Engineer: The target is the allosteric (dimerisation) domain-containing protein of 2-isopropylmalate synthase, LeuA, from the Terrabacteria group: MIASAAMQVPATYVLNNYNITASNITSSMAYMKLEKAGQMIEGIAIGDGPVDAAFLAIENILGCHYELDDFQIRSVTEGREAMGETVVKLRSGGKLYSGRGISTDIVGSSIQAYISAVNKIVYEEVEA

The starting antibody Fv is: VH: EVQLQQSGAELVRPGALVKLSCKASGFTVYDNFIHWVKQRPEQGLELIGWIFAEAGIAIYDPKFQDKASITADTSSNTAYLQLSSLTSEDTAVYYCARHPHQSLDYWGQGTTLTVSS VL: DIKMTQSPSSMSASLGESVTITCKASRDVYNRLSWYQQKPWKSPKTLIYYADRLADGVPSRFSGSGSGQDYSLTISSLESDDTATYYCLQLYDVLGTFGSGTKLELK

Computed backbone of the complex, before any changes:
Amino acid sequence: MIASAAMQVPATYVLNNYNITASNITSSMAYMKLEKAGQMIEGIAIGDGPVDAAFLAIENILGCHYELDDFQIRSVTEGREAMGETVVKLRSGGKLYSGRGISTDIVGSSIQAYISAVNKIVYEEVEA
Amino acid sequence: EVQLQQSGAELVRPGALVKLSCKASGFTVYDNFIHWVKQRPEQGLELIGWIFAEAGIAIYDPKFQDKASITADTSSNTAYLQLSSLTSEDTAVYYCARHPHQSLDYWGQGTTLTVSS
Amino acid sequence: DIKMTQSPSSMSASLGESVTITCKASRDVYNRLSWYQQKPWKSPKTLIYYADRLADGVPSRFSGSGSGQDYSLTISSLESDDTATYYCLQLYDVLGTFGSGTKLELK
């Protein structure tokens, strides 16, 4: 009955590209393009920072919202060009879904983590 | 000091075209969101749309899609609202405003447009 | 398109009283809601953003609350300077939507 949260699932949404502005004073704009079943879907959002804007742009594409229960970034290598890992936990239907992303681009790893978690949620919603 | 200075009042005939300006100081239009808001006499606030010049993107409320054109000139640090095919329904005060942090924090003083035959 | 239903459309209250103005969104806007005060012949002024955060320079007698689709602005200890029209604004979707406004007059 309960699917494992660690189970690998198909990539229902695949990241195509993004463009995000960052500022310490003004809002951020995020442009997001995802692929689903061969179709490109675009989203645009204004957020309070680059990660907020990115997640809002993804929500625009999805047409729904998931509560961000945990968001953690840590260094996994050394130096200025170190790889960063982002772990995102999204809540849906009382369950937590974990996603991970790794990149030298913290915004990129955060987007990867979010989409990974979304793909698990979407997969379980279809199976339910 | 952050300011948005708007152009002066306009009195125009139906069917005409008008271009309203919003000059920023204390920040640059290039990397800030500028929103345009309409307020008819004794009525509420209505979003027209916004521009973000850095990305070359302008977004409009569908009801203004064929009425309004929002542009920016980064060299003069000025945003513009152009209104076409004017009717009495376009008689209003038009505001520009800056959008940081999920709010409209600084507003221009407004430009009164009167469309009269 | 997200609709914002603001109520009441107008109200009167006495100095020192507390009043509450409400906005209902046609869908969840996830606290991406702000409140504005507009006095006659003046541009609007930000009071509250993110549903419950007080903007700089705004007296603490203004407060915001709510979540989901239902949001409120409360003004405690009313002063004569509070005579104005108040608007909510959702900025969750790409464009945003104002409420219809609430005129507040002090007796």
């Amino acid at each position: 009955m309960i699917a494992s949260a660690a189970m690998q699932v198909p990539a229902t949404y695949v990241l195509n590209n993004y463009n995000i502005t960052a500022s310490n004073i003004t809002s951020s704009m995020a442009y997001m393009k995802l692929e689903k079943a061969g179709q490109m879907i675009e989203g645009i959002a204004i957020g309070d920072g680059p990660v907020d804007a990115a997640f809002l742009a993804i929500e625009n594409i999805l047409g729904c919202h998931y509560e961000l229960d945990d968001f953690q970034i840590r260094s996994v290598t050394e130096g200025r060009e170190a790889m960063g890992e982002t772990v995102v936990k999204l809540r849906s239907g009382g369950k937590l879904y974990s996603g991970r992303g790794i990149s030298t681009d913290i915004v990129g790893s955060s987007i990867q983590a979010y989409i990974s978690a979304v793909n698990k949620i979407v997969y379980e919603e279809v199976e339910a | 000091e952050v300011q948005l200075q708007q152009s002066g009042a306009e009195l125009v005939r139906p069917g005409a075209l008008v271009k309203l300006s919003c000059k920023a100081s204390g920040f640059t239009v290039y990397d800030n969101f500028i929103h345009w808001v309409k307020q008819r006499p004794e009525q509420g606030l209505e979003l027209i749309g916004w521009i973000f010049a850095e990305a070359g993107i302008a977004i409009y409320d569908p009801k203004f899609q064929d009425k309004a054109s929002i542009t920016a000139d980064t060299s003069s640090n000025t945003a513009y609202l152009q209104l076409s095919s004017l009717t009495s329904e376009d008689t209003a005060v038009y505001y520009c405003a800056r959008h940081p942090h999920q709010s409209l924090d600084y507003w221009g003083q407004g430009t009164t447009l009167t469309v009269s035959s | 398109d997200i609709k914002m239903t603001q109520s009441p459309s107008s109200m009167s209250a006495s100095l020192g009283e507390s009043v509450t103005i409400t906005c209902k969104a046609s869908r969840d806007v996830y606290n991406r809601l702000s409140w504005y005060q507009q006095k006659p012949w003046k541009s609007p002024k930000t009071l509250i953003y993110y549903a419950d955060r007080l903007a700089d320079g705004v007296p603490s007698r203004f407060s915001g609350s709510g979540s989901g689709q239902d949001y409120s602005l409360t003004i405690s200890s009313l002063e004569s300077d509070d005579t104005a029209t108040y608007y909510c604004l959702q900025l969750y979707d790409v464009l945003g939507t104002f409420g219809s406004g609430t005129k507040l007059e002090l007796k």

Where does it sit?

Analyst: The heavy chain covers the target's Thr26 to Met29 and the strand residues Thr21 and Ile46. The light chain meets Ile44, a helix bearing Asp52, Leu56 and Glu59, and a loop around His65. Numbering is sequential along each chain. All structures and outcomes here are computed, and none is an experimental measurement.

Engineer: The first step is light-chain Y92N, in CDR-L3. The tyrosine lies against the target's Leu56 and hydrogen-bonds to Glu59. What happens?

Analyst: The variant is a far poorer predicted binder, with no reliable placement on the target. Asparagine can hydrogen-bond, but probably lacks the reach and ring surface to serve both partners. Tyrosine stays.

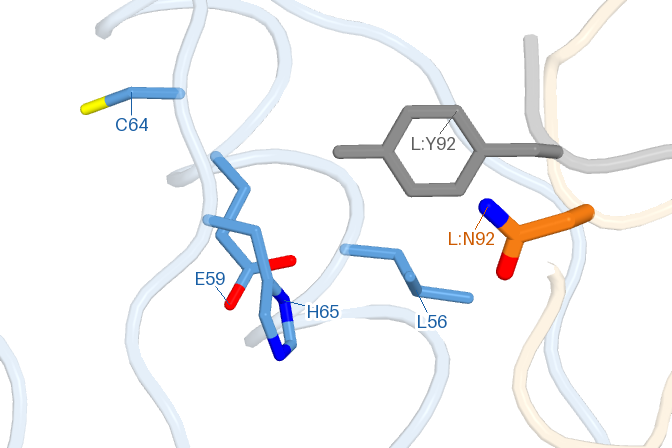
Light-chain Y92N near Leu56, Glu59, Cys64 and His65, with the old side chain gray, the new one orange and target residues blue. Only one of the repeated predictions is pictured each time, with dashes for its possible hydrogen bonds; the description keeps to bonds found in a majority of the models.

Engineer: What about heavy-chain F52P? That CDR-H2 phenylalanine rests on the target's Thr21 and Met29.

Analyst: This gives a much poorer predicted binder whose position is uncertain, so it is dropped. Proline likely leaves the strand surface uncovered, and its constrained backbone may also distort the loop.

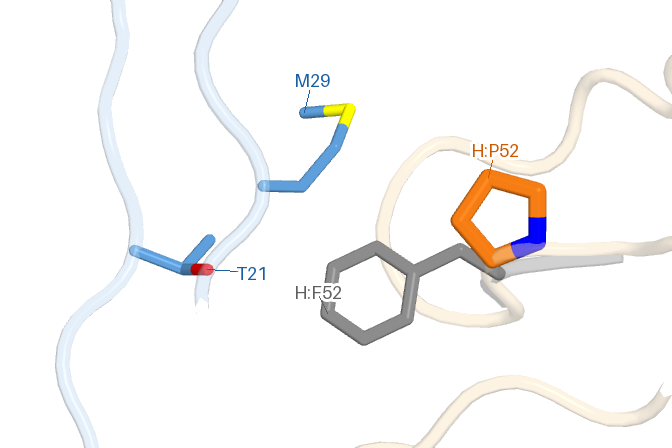
Heavy-chain F52P, laid onto the earlier design's pose, with the target's Thr21 and Met29.

Engineer: In the same loop, heavy-chain I57T replaces an isoleucine touching the target's Met29.

Analyst: That is a better predicted binder and becomes the best design so far. Threonine keeps the contact, and heavy-chain Trp50 now reaches Met29 too. The smaller branched side chain may let the tryptophan settle against the methionine.

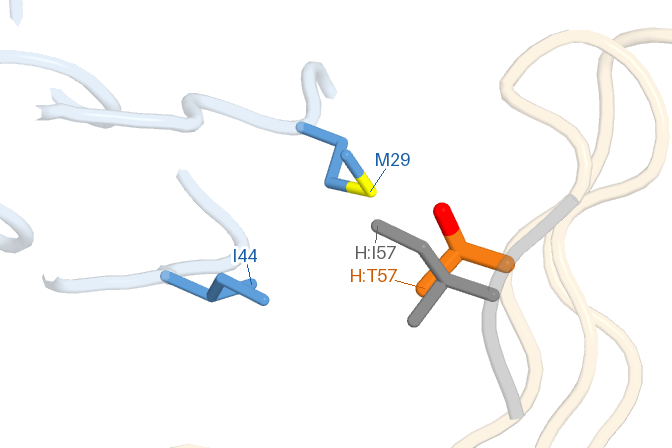
Heavy-chain I57T with the target's Met29 and Ile44.

Engineer: How does light-chain Y92D fare, replacing the tyrosine that meets the target's Leu56 and Glu59?

Analyst: It is a far poorer predicted binder than the best design so far, and no dependable pose emerges. Aspartate might be repelled by Glu59, but neutral asparagine also fares badly, so losing the tyrosine is the likelier shared cause.

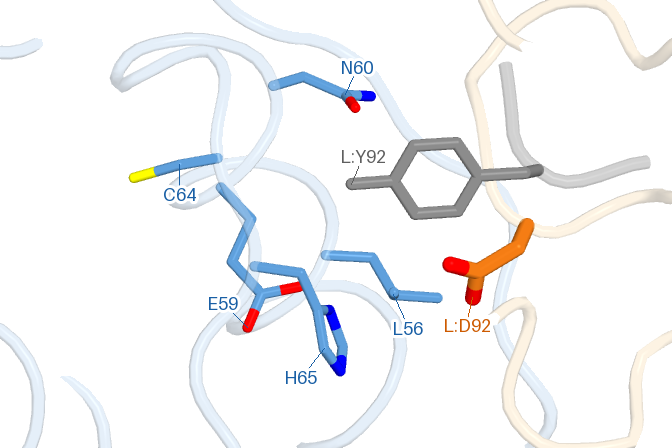
Light-chain Y92D with the target's Leu56, Glu59, Asn60, Cys64 and His65.

Engineer: Next is heavy-chain P100N, in CDR-H3. The proline's backbone hydrogen-bonds with the target's Ser27.

Analyst: The result is a better predicted binder, and the edit carries forward alongside I57T. Yet asparagine only grazes Ser27, and light-chain Arg32 loses its contact with the target's Leu56. The contacts don't explain the gain; freeing the loop from proline's constraint is one possibility.

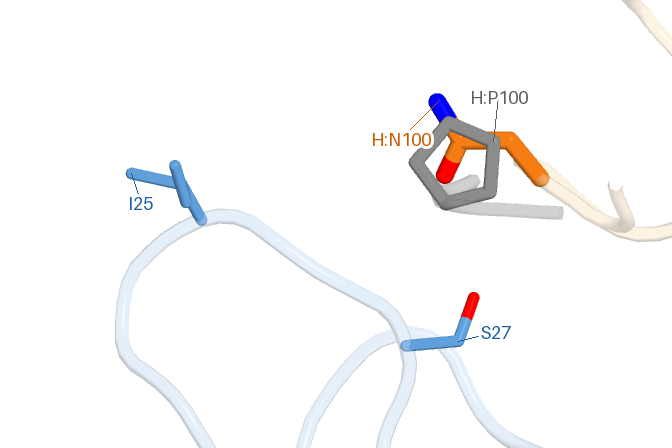
Heavy-chain P100N with the target's Ile25 and Ser27.

Engineer: Next door, heavy-chain H99V replaces a histidine lying against the target's Ile46.

Analyst: Valine makes a poorer predicted binder, so histidine stays. The new side chain merely brushes Ser27 and Ile46. Although hydrophobic, it is probably too short to fill the space the ring occupies.

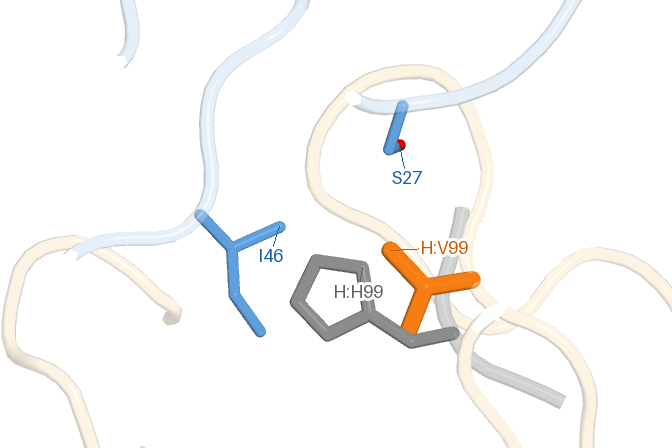
Heavy-chain H99V with the target's Ser27 and Ile46.

Engineer: And light-chain R27N, in CDR-L1? The arginine hydrogen-bonds to the backbone of the target's Gly63.

Analyst: It is about as good a predicted binder as the best design so far, which stands. Asparagine makes no lasting contact with the target, suggesting that this hydrogen bond at the rim contributes little.

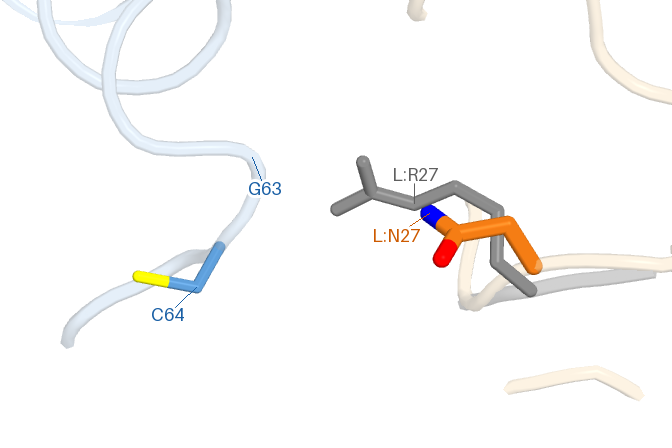
Light-chain R27N with the target's Gly63 and Cys64.

Engineer: Heavy-chain H99S changes the histidine against the target's Ile46. What comes of it?

Analyst: A much poorer predicted binder, which cannot be placed with confidence and is set aside. Histidine, valine and serine fall in order of size, so the position seems to need enough bulk to cover Ile46.

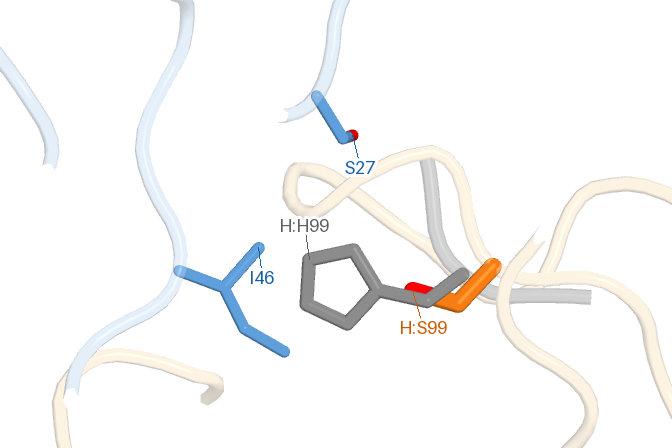
Heavy-chain H99S with the target's Ser27 and Ile46.

Engineer: Light-chain R32K, in CDR-L1, swaps the arginine that forms a salt bridge with the target's Asp52.

Analyst: The predicted binder is neither better nor poorer, and arginine is retained. Lysine leans on Leu56 without forming the bridge. Either that contact compensates or the bridge matters little. Both residues are positive, so this doesn't test the need for charge.

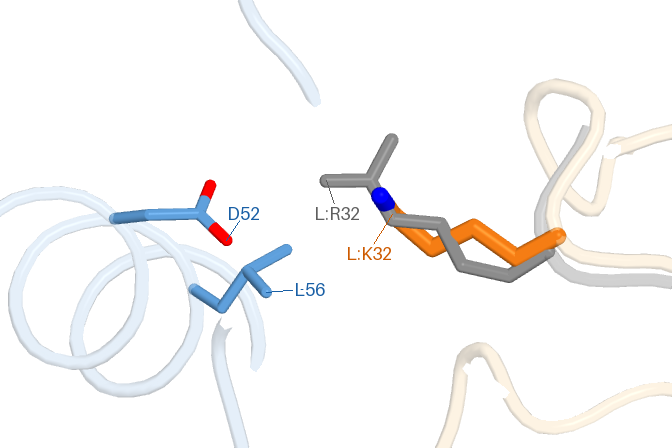
Light-chain R32K with the target's Asp52 and Leu56.

Engineer: What of light-chain Y30D, where the CDR-L1 tyrosine sits against the target's His65?

Analyst: This one is a far better predicted binder and is now the best design so far. Aspartate still touches His65 and adds a hydrogen bond to it. Light-chain Arg27, Asp28 and Arg32 also come to rest against the target's Gly63, His65 and Leu56, respectively. A short hydrogen-bonding side chain probably lets the loop sit closer, outweighing any repulsion from the target's nearby Glu67.

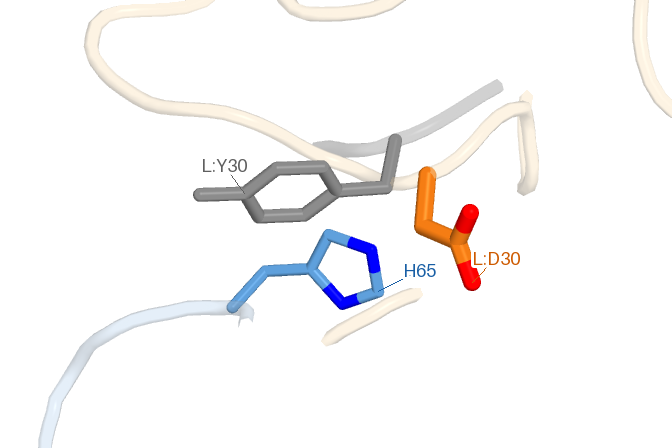
Light-chain Y30D with the target's His65.

Engineer: Then comes light-chain V94Y. This CDR-L3 valine contacts the target's Ile44.

Analyst: As a predicted binder it is essentially unchanged, so valine remains. Tyrosine only skims Ile44 and Asn60; the larger ring seems tolerated without finding a snug fit.

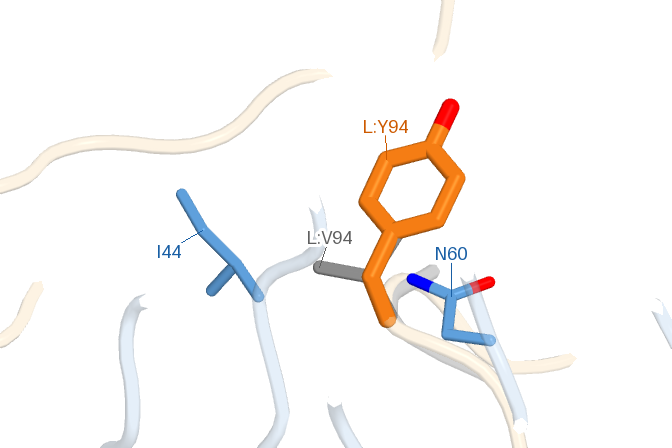
Light-chain V94Y with the target's Ile44 and Asn60.

Engineer: Heavy-chain N32I, in CDR-H1, replaces an asparagine now in slight contact with the target's Thr26. How does it compare?

Analyst: It is a comparable predicted binder and isn't kept. Isoleucine has no consistent target contact, so the asparagine's light touch probably counts for little.

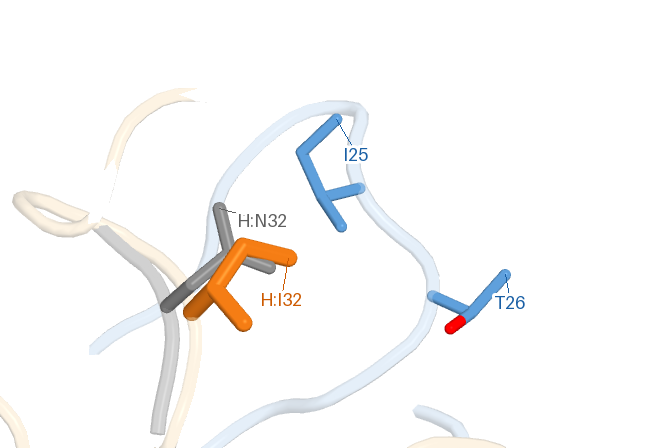
Heavy-chain N32I with the target's Ile25 and Thr26.

Engineer: Light-chain D30V replaces the aspartate that touches and hydrogen-bonds to the target's His65, near Glu67.

Analyst: That yields a poorer predicted binder, and aspartate stays. Valine touches His65 but cannot hydrogen-bond through its side chain. Light-chain Asp28 and Tyr92 lose their His65 contacts, and Tyr92 loses a hydrogen bond to the target's Cys64 backbone. Small size alone seems insufficient: aspartate's polar contact may hold its neighbours in place.

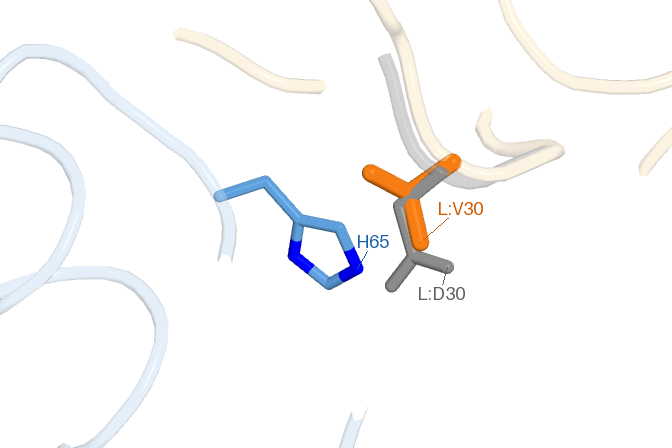
Light-chain D30V with the target's His65.

Engineer: What does light-chain Y50G do? The CDR-L2 tyrosine lies at the edge of contact with the target's Asp48.

Analyst: It leaves an equivalent predicted binder, and the best design so far holds. Glycine has no persistent contact there. Since a whole ring can go without clear cost, the position appears peripheral.

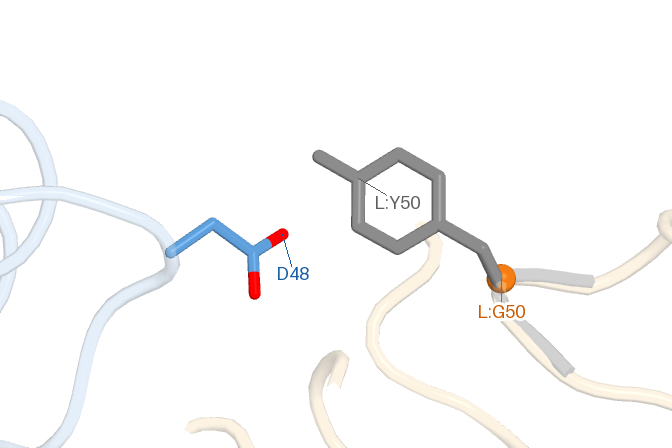
Light-chain Y50G with the target's Asp48.

Engineer: And heavy-chain N32W, at the asparagine that grazes the target's Thr26?

Analyst: The variant is a similar predicted binder and is not adopted. Tryptophan lies against the target's Ile25 and Thr26, and light-chain Asp30 is no longer close to Glu67, but heavy-chain Glu54 loses contact with the target's Thr21. These changes may cancel, or, as isoleucine suggests, the position may matter little.

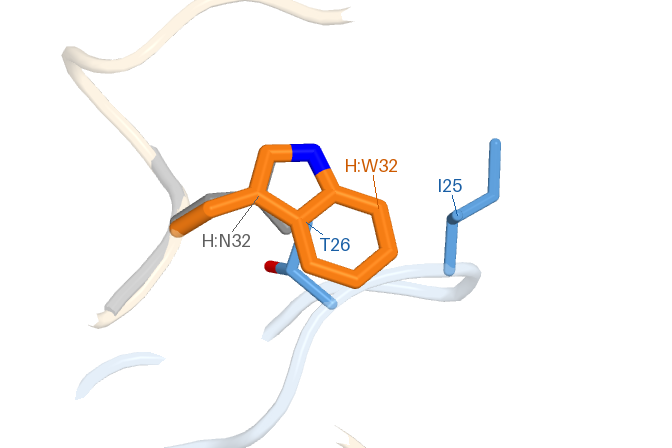
Heavy-chain N32W with the target's Ile25 and Thr26.

Engineer: Which design is best overall?

Analyst: The one with heavy-chain I57T/P100N and light-chain Y30D. It is a far better predicted binder than the start, with a confidently modelled interface: VH: EVQLQQSGAELVRPGALVKLSCKASGFTVYDNFIHWVKQRPEQGLELIGWIFAEAGTAIYDPKFQDKASITADTSSNTAYLQLSSLTSEDTAVYYCARHNHQSLDYWGQGTTLTVSS VL: DIKMTQSPSSMSASLGESVTITCKASRDVDNRLSWYQQKPWKSPKTLIYYADRLADGVPSRFSGSGSGQDYSLTISSLESDDTATYYCLQLYDVLGTFGSGTKLELK

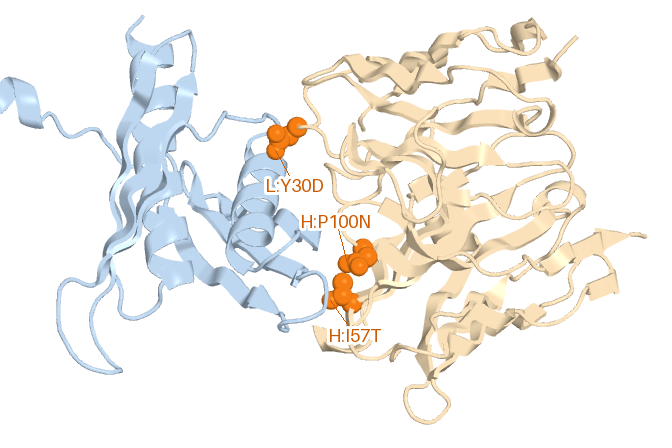
The final complex, with the target pale blue, the binder pale orange and side chains that differ from the start as orange spheres.

Engineer: So what does this target want from a binder?

Analyst: The predictions favor rings at light-chain Tyr92, against the target's Leu56 and Glu59; heavy-chain Phe52, over Thr21 and Met29; and heavy-chain His99, against Ile46. Heavy-chain Phe33 and Trp50 also cover the target's strands, and heavy-chain Gln102 hydrogen-bonds to the Ile46 backbone, though these are untested.

They also favor a short hydrogen-bonding aspartate at light-chain 30, facing the target's His65; the smaller threonine at heavy-chain 57, beside Met29; and asparagine over proline at heavy-chain 100. Light-chain 27, 32, 50 and 94 and heavy-chain 32 tolerate the edits tried without benefiting. The predictions argue against shrinking the rings at light-chain 92 and heavy-chain 52 and 99, or giving up light-chain Asp30's hydrogen bond to His65.